Changes to a minibinder against a bacterial four helix bundle protein

The target was a bacterial four helix bundle protein, or possibly one domain of it: MKNFKELNVWQKSYALCREIYKTTHAFPVEEKYGLSSQMRRAAISIPSNIAEGYGRKTILDYVRCLYIAYGSICELETQILLSGDLNYLNESDKNALLEKLKEVERMLMALIKSLENKKTLNP

The starting minibinder was: DESKFAIRLRNLIQLLRRNGRTKASLAKENGGADGEQLERYARLDEALPDAKSPEEAKAIIREVYQ

The two are predicted to dock like this:
């Protein structure tokens, strides 16, 4: 049975999203509508766009959604580094989040390349 | 400390520029742009190089994300 919830990249990005919510809850209250809000939005966007792409009719539309998720990965990476520079995250917690994000990025790019290869094989 | 601050700031600016270019390119190609976040990257790129201390860099980041 095929469902986006069976995708490893979706599961990992969903788990990361939950961790970002937990992490940003500890940020200063001044960030509630600032950096905390933006990080949560970027984090949600990753599994959301993976799921949306899975439901698209064509491989091209699927890949487009996945590239939007990739852009959100880049955005979240930047925000995690900013959080470290603001001293909202210690180095250990920052690096742990970055490692999880890199895992999601690797899985996402592998999926994109797999889909792009299918497109070229079915001209 | 001061030397570690300068290194971290330089690396952060380089990352902002790379990720801003990547996100802008993806938005142009795929239509899912977050124009507000691209504007934030531009504001950070303009202001962060002038930061002389961690406190000043923090103020810039907070202002951009307000």
């Amino acid at each position: 049975m095929k469902n986006f919830k069976e995708l490893n990249v979706w599961q990992k990005s969903y788990a990361l999203c939950r961790e970002i919510y937990k992490t940003t809850h500890a940020f200063p209250v001044e960030e509630k509508y600032g950096l905390s809000s933006q990080m949560r939005r970027a984090a949600i966007s990753i599994p959301s766009n993976i799921a949306e792409g899975y439901g698209r009719k064509t491989i091209l539309d699927y890949v487009r959604c996945l590239y939007i998720a990739y852009g959100s990965i880049c955005e979240l990476e930047t925000q995690i580094l900013l959080s470290g520079d603001l001293n909202y995250l210690n180095e250990s917690d920052k690096n742990a989040l970055l490692e999880k994000l890199k895992e999601v990025e690797r899985m996402l790019m592998a999926l994109i390349k797999s889909l792009e290869n299918k497109k070229t094989l079915n001209p | 400390d001061e030397s570690k601050f300068a290194i971290r700031l330089r690396n952060l600016i380089q990352l902002l520029r790379r990720n801003g270019r990547t996100k802008a390119s993806l938005a142009k190609e795929n239509g899912g742009a977050d124009g507000e976040q691209l504007e934030r990257y531009a504001r950070l790129d303009e202001a962060l190089p002038d930061a002389k201390s961690p406190e000043e860099a923090k103020a810039i980041i907070r202002e951009v994300y307000q």

Every structure and every effect on binding described here came from a predictive model, and none was measured in a laboratory.

1. If A57L was made, the model predicted, the binder would bind the target worse than the starting design, our first incumbent. Ala57, in the binder's third helix, had no lasting contact with the target, and with leucine there the model could not place the binder reliably. The larger side chain may have been hard to accommodate in this design, but no lost contact explained the result.

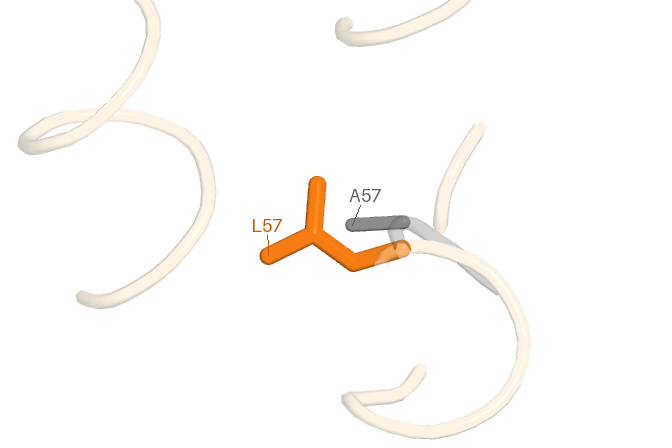
A57L is laid onto the earlier design's pose, with the old side chain gray and the new one orange; target residues, blue in these close-ups, are here too distant to be drawn. Dashes in these pictures mark polar contacts in a single prediction; the text follows the consensus of the predictions, so the two can differ.

2. One would have expected the G32E+Y65F variant to bind more weakly than the incumbent. The binder's Gly32, in a loop, had only grazed target Ile68, while its Tyr65, in the third helix, had rested against target Gly34, Leu35, Gln38 and Leu82. The variant had no dependable binding position. Glutamate may have restricted a loop that needed glycine's flexibility, or the tyrosine hydroxyl may have mattered at a partly polar patch.

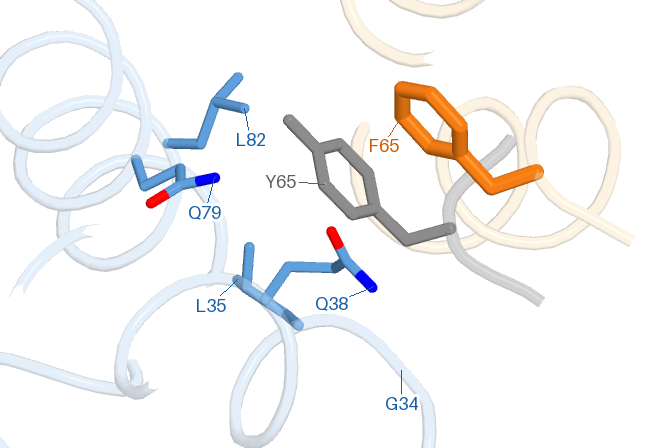
Y65F is laid onto the earlier design's pose, beside target Gly34, Leu35, Gln38, Gln79 and Leu82.

3. When T22S+K23L+Y65F was modeled, the complex with the target was destabilized. In the binder's first helix, Thr22 had brushed target Tyr70 and Cys74, and Lys23 had formed a salt bridge with target Glu75. The changes removed a methyl group, a positive charge and the hydroxyl of binder Tyr65, and the docking became uncertain. Y65F had now appeared in two setbacks, but never alone, so it could not be singled out.

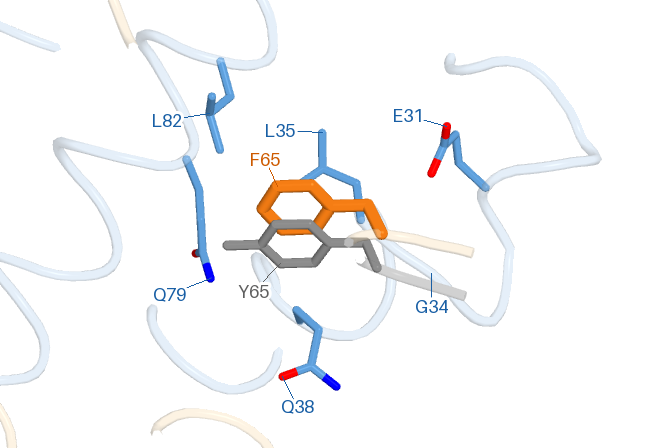
Y65F is overlaid on the earlier design's pose, with target Glu31, Gly34, Leu35, Gln38, Gln79 and Leu82.

4. Predicted affinity for the N30D variant went down. Asn30, late in the binder's first helix, had lain against target Arg64. Aspartate is about the same size and could in principle pair with arginine, yet the model found no convincing arrangement for the complex. The old contact did not explain this, and the starting design remained the incumbent.

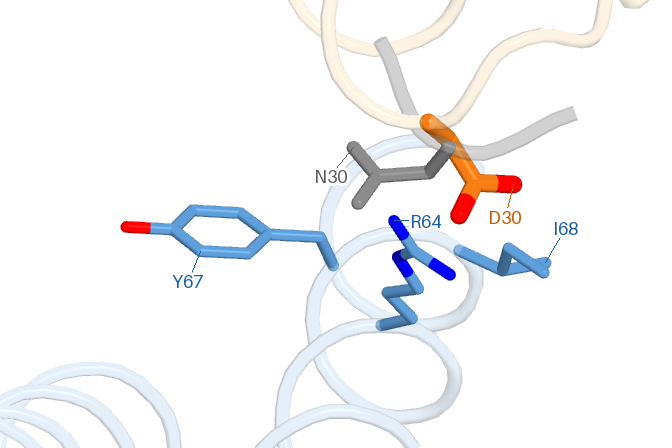
N30D is shown with target Arg64, Tyr67 and Ile68.

5. From what the model said, L9K+K23E+E46K likely enhanced binding greatly, and all three changes entered the new incumbent. Binder positions 9 and 46, in the first and second helices, had no persistent target contact before or after. At position 23, lysine's salt bridge to target Glu75 gave way to a glutamate that nestled against target Gly71, Cys74 and Glu75 and hydrogen bonded to the Glu75 backbone, despite the two negative charges being close. Elsewhere, binder Tyr41 gained a hydrogen bond to target Thr78, while binder Leu16 lost its contact with that threonine. The new contacts plausibly outweighed the repulsion, although this trial alone could not divide the credit.

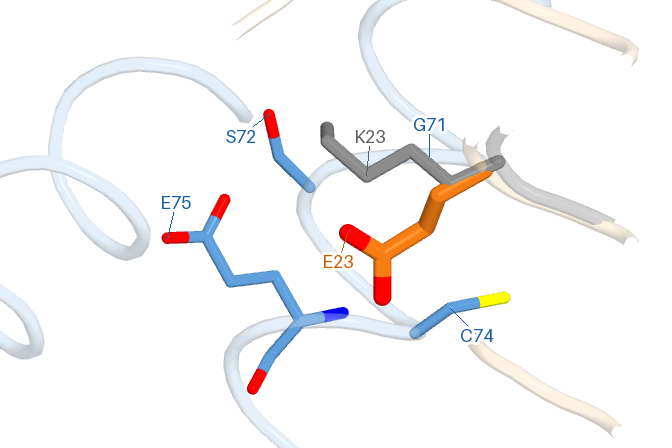
K23E is shown with target Gly71, Ser72, Cys74 and Glu75.

6. If Y41T+Y65L was made, the binder was predicted to bind far worse than the incumbent. Tyr41, in its second helix, had both pressed against and hydrogen bonded to target Thr78, and its Tyr65 had covered target Leu35, Gln38 and Leu82. Without the two rings, no clear binding mode emerged. Threonine and leucine probably lacked the reach and broad surface of tyrosine, though either loss could have dominated.

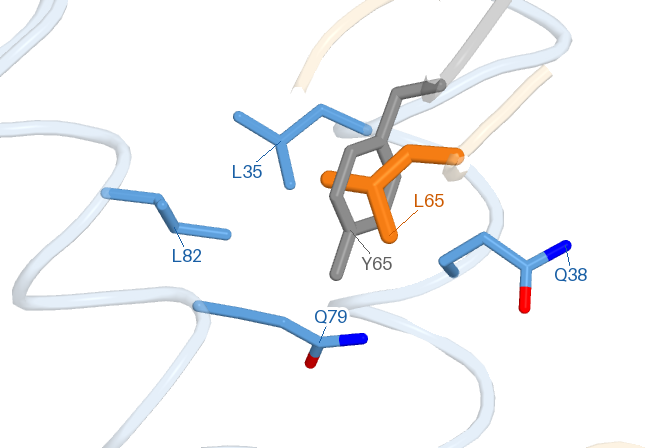
Y65L is shown with target Leu35, Gln38, Gln79 and Leu82.

7. One would have expected the E23K variant, compared with the incumbent, to bind more weakly. Restoring the binder's lysine brought back the salt bridge to target Glu75 and kept contact with Gly71, but gave up the packing against Cys74 and Glu75 and the backbone hydrogen bond. The hydrogen bond from binder Tyr41 to target Thr78 also disappeared. This reversal isolated position 23 and suggested that glutamate's fit was worth more than lysine's complementary charge. The loss was smaller than the gain in trial 5, leaving room for a contribution from L9K or E46K.

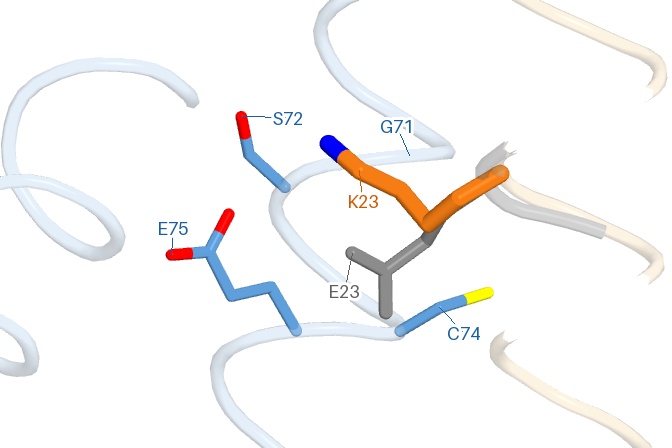
E23K is shown with target Gly71, Ser72, Cys74 and Glu75.

8. When L26W+D34Y+I61L was modeled, the complex was strongly destabilized. The binder's Leu26, in the first helix, had leaned on target Tyr67 and Tyr70. Its loop residue Asp34 had formed a salt bridge with target Arg41, though near the like charge of Glu75, and its Ile61, in the third helix, had sat against target Leu82 and Leu86. The variant could not be positioned with any certainty. Crowding by the new rings, the missing charge or the altered branching at position 61 could each have been responsible.

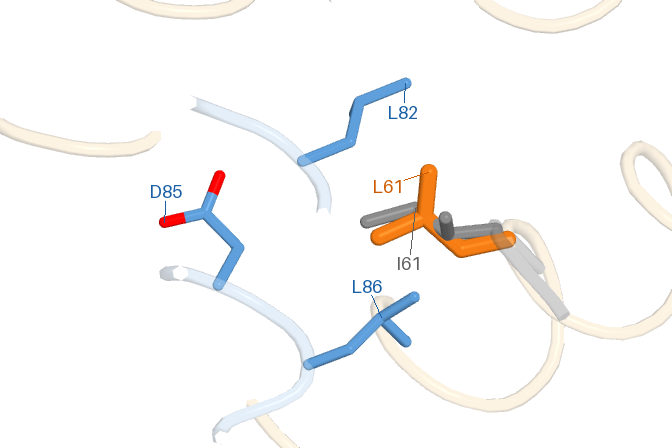
I61L is laid onto the earlier design's pose, beside target Leu82, Asp85 and Leu86.

9. Predicted affinity for the L15F+E23P+Q37N variant went down sharply. Binder Leu15, in the first helix, had contacted target Leu81, while binder Glu23 and Gln37, the latter in the second helix, had both met target Glu75. No trustworthy placement remained. Proline was a natural suspect, since it disrupts helices and could not supply glutamate's hydrogen bond, but the bulkier phenylalanine and shorter asparagine may also have hurt.

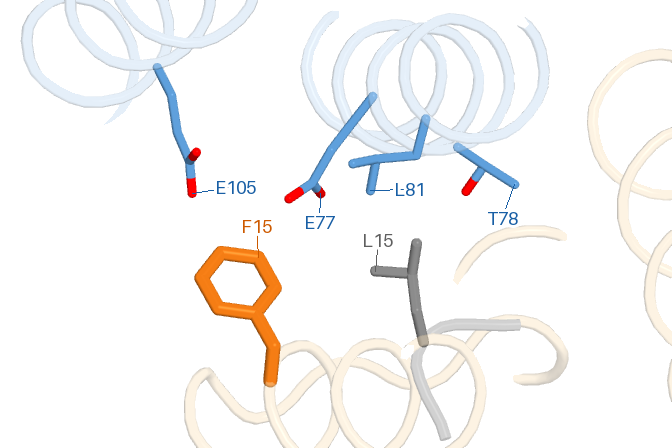
L15F is overlaid on the earlier design's pose, with target Glu77, Thr78, Leu81 and Glu105.

10. From what the model said, I61V likely diminished binding a great deal. Binder Ile61 had fitted against target Leu82 and Leu86. Valine keeps isoleucine's branching and is only one carbon smaller, yet the model no longer settled on a bound arrangement. This hydrophobic patch seemed to need the full reach of isoleucine.

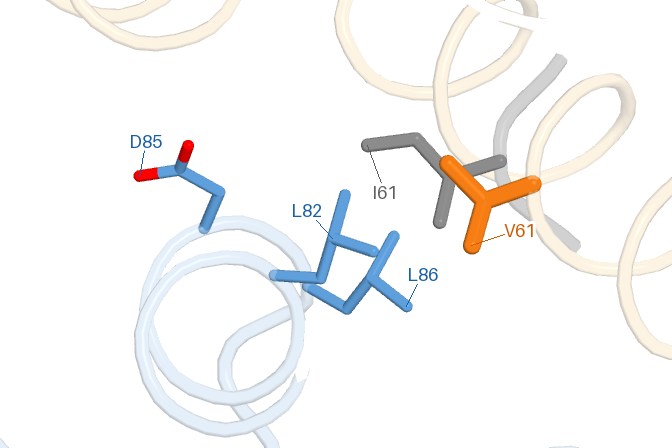
I61V is shown with target Leu82, Asp85 and Leu86.

11. If E23H was made, the prediction went, the binder would bind far worse. Its Glu23 had lain along target Gly71, Cys74 and Glu75 and bonded to the backbone there, whereas the histidine variant had no well-defined position. Like lysine, histidine removed the clash of negative charges without bringing a benefit. Its rigid ring may have suited this surface less well than either of the flexible side chains.

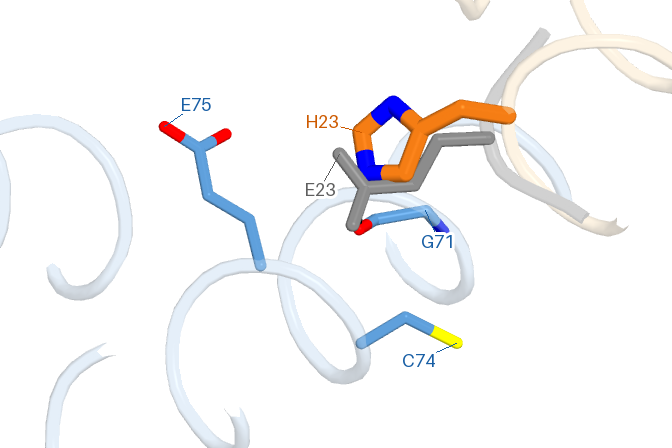
E23H is shown with target Gly71, Cys74 and Glu75.

12. One would have expected the A57L variant to bind far more tightly than the incumbent, and it became the new incumbent. Where binder Ala57 had made no stable contact, leucine reached target Asp85 and packed against it, presumably extending the interface of the third helix. The same change had been unfavorable in trial 1. The two backgrounds differed only by L9K+K23E+E46K, so those changes may have seated the binder well enough for a longer side chain to help.

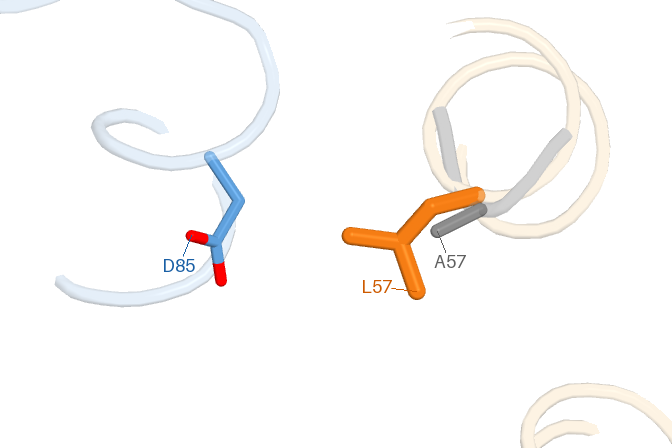
A57L is shown with target Asp85.

13. When R18H+D34G was modeled, the complex was greatly destabilized. Arg18, in the binder's first helix, had formed a salt bridge with target Glu77, and binder Asp34 another with target Arg41. Neither replacement held a contact. The binder also shifted, separating its Asn30 from target Arg64 and its Arg62 from target Leu86. One or both salt bridges probably helped hold it in register, though glycine may also have loosened the loop.

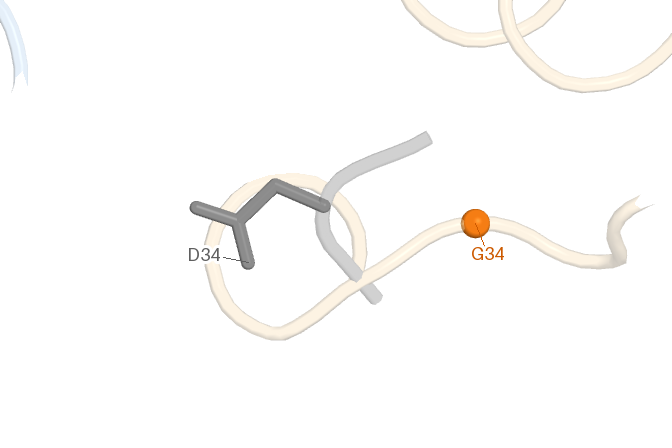
D34G is shown with the old binder laid onto the new pose, and no target residue near enough to draw.

14. Predicted affinity for the D50N variant stayed about the same. Neither aspartate nor asparagine at this position in the binder's second helix engaged the target, which was probably why removing the charge mattered little. The change was not kept.

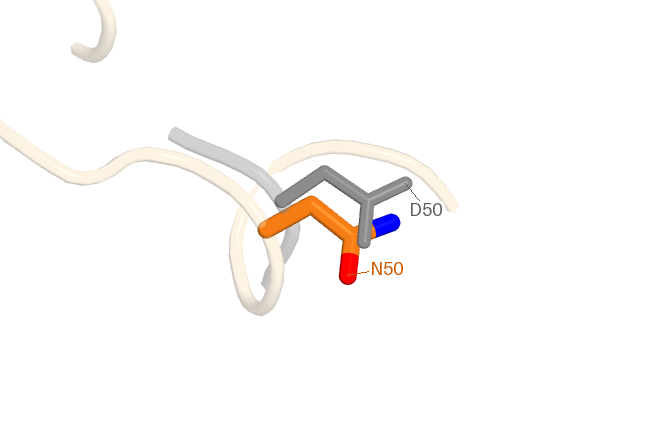
D50N is shown, with no target residue close enough to draw.

15. From what the model said, L44W+K58V likely diminished binding severely. Binder Leu44, in the second helix, had only skimmed target Leu82, and binder Lys58, in the third, had lain against target Leu86. The variant's position on the target was left in doubt. Tryptophan may have been too large for the space, or valine, which is short and less at home in helices, may have failed to replace lysine's long hydrocarbon stem.

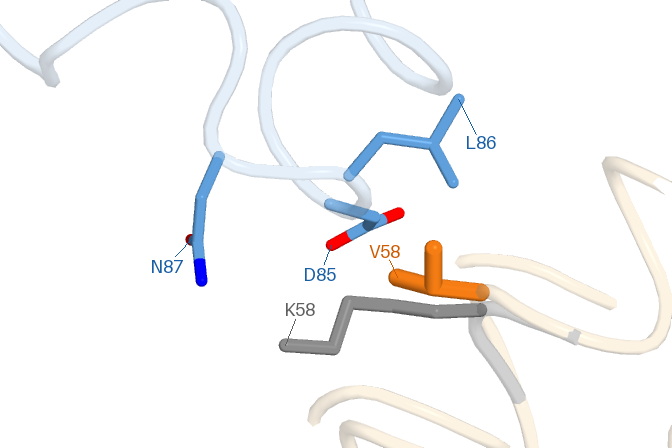
K58V is laid onto the earlier design's pose, beside target Asp85, Leu86 and Asn87.

16. If E36A was made, the binder was predicted to bind about equally well. Glu36, in its second helix, had no regular partner on the target, and neither did alanine. The side chain appeared dispensable for the interface, and the incumbent stayed as it was.

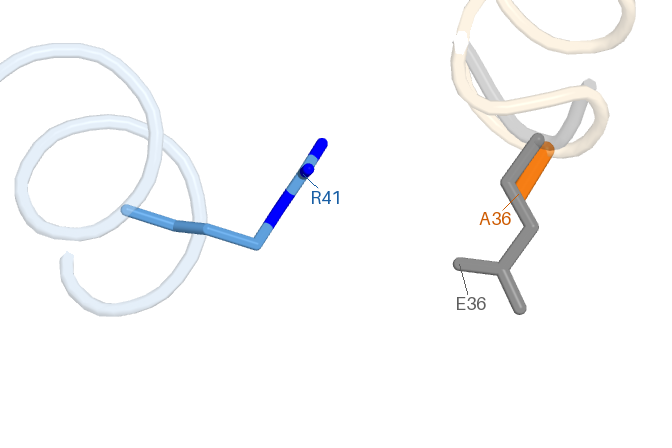
E36A is shown with target Arg41.

17. One would have expected the Q14K variant to bind about as tightly as the incumbent. Position 14, in the binder's first helix, made no sustained target contact as glutamine or as lysine. The added charge apparently found nothing to pair with, and the variant was not adopted.

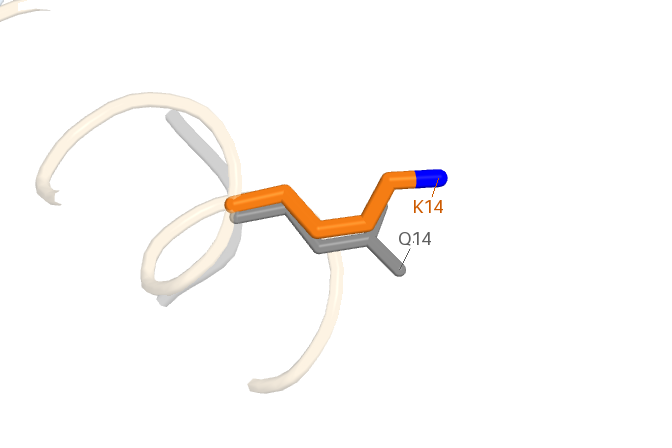
Q14K is shown, with no target residue close enough to draw.

18. When Q14K+L15T was modeled, the complex was stabilized, and both changes were kept. Binder Lys14 again had no steady partner, while Thr15 packed against target Leu81 as Leu15 had done. Because Q14K alone had been neutral, the gain pointed to L15T, by itself or together with the lysine. A smaller, partly polar side chain may have sat more comfortably there, but the unchanged contacts did not reveal why.

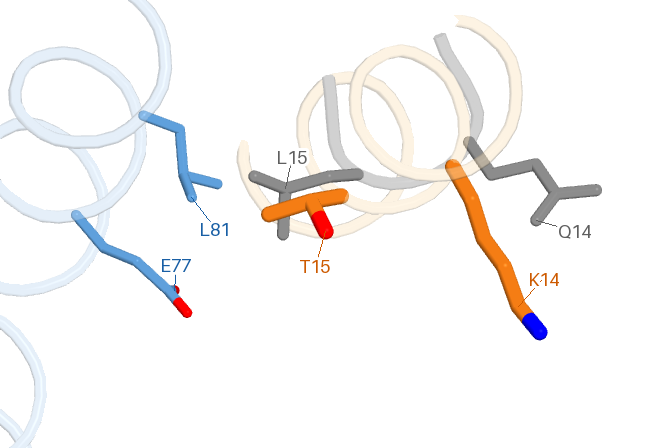
Q14K+L15T is shown with target Glu77 and Leu81.

The best design overall carried L9K+Q14K+L15T+K23E+E46K+A57L. It was predicted to bind far better than the starting design, and its interface was modeled with confidence. Its sequence was: DESKFAIRKRNLIKTLRRNGRTEASLAKENGGADGEQLERYARLDKALPDAKSPEELKAIIREVYQ

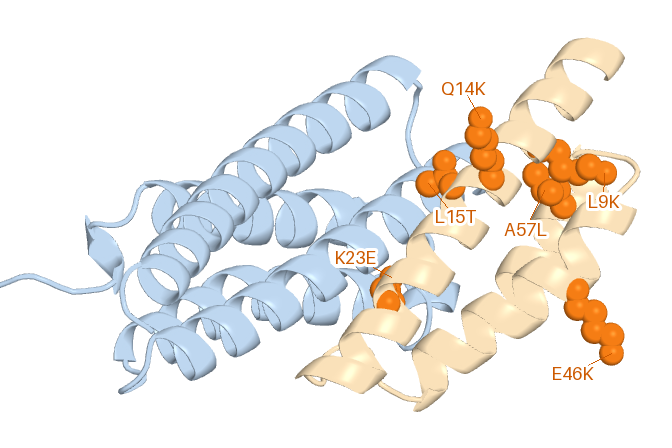
The whole final complex is shown with the target pale blue, the binder pale orange and the side chains that differ from the start as orange spheres.

So what did this target want from a binder? The predictions favored close packing by the third helix around target Leu82, Asp85 and Leu86. Binder Ile61 was the clearest case, since even valine was much worse, and Leu57 was a large help once the changes of trial 5 were present. Binder Lys58 and Arg62 lay against target Leu86, Tyr65 covered target Leu35, Gln38 and Leu82, and Tyr41, from the second helix, bonded to target Thr78. Long side chains and tyrosines appeared to suit those respective sites, although none of these four was tested alone.

Along the binder's first helix, the predictions favored glutamate at position 23, against target Gly71, Cys74 and Glu75, and threonine at position 15, against target Leu81, at least alongside binder Lys14. On the weaker evidence of combined changes, they also favored keeping binder Leu26 on target Tyr67 and Tyr70, and the salt bridges from binder Arg18 and Asp34 to target Glu77 and Arg41.

The predictions argued against choosing residues by charge alone: lysine at binder position 23 and aspartate at position 30 both looked complementary, and both fared worse than the alternative. They also disfavored histidine at position 23, and combinations that put proline there or aromatic rings at positions 15, 26, 34 or 44. Single changes at binder positions 14, 36 and 50, which had no steady contact with the target, made little predicted difference.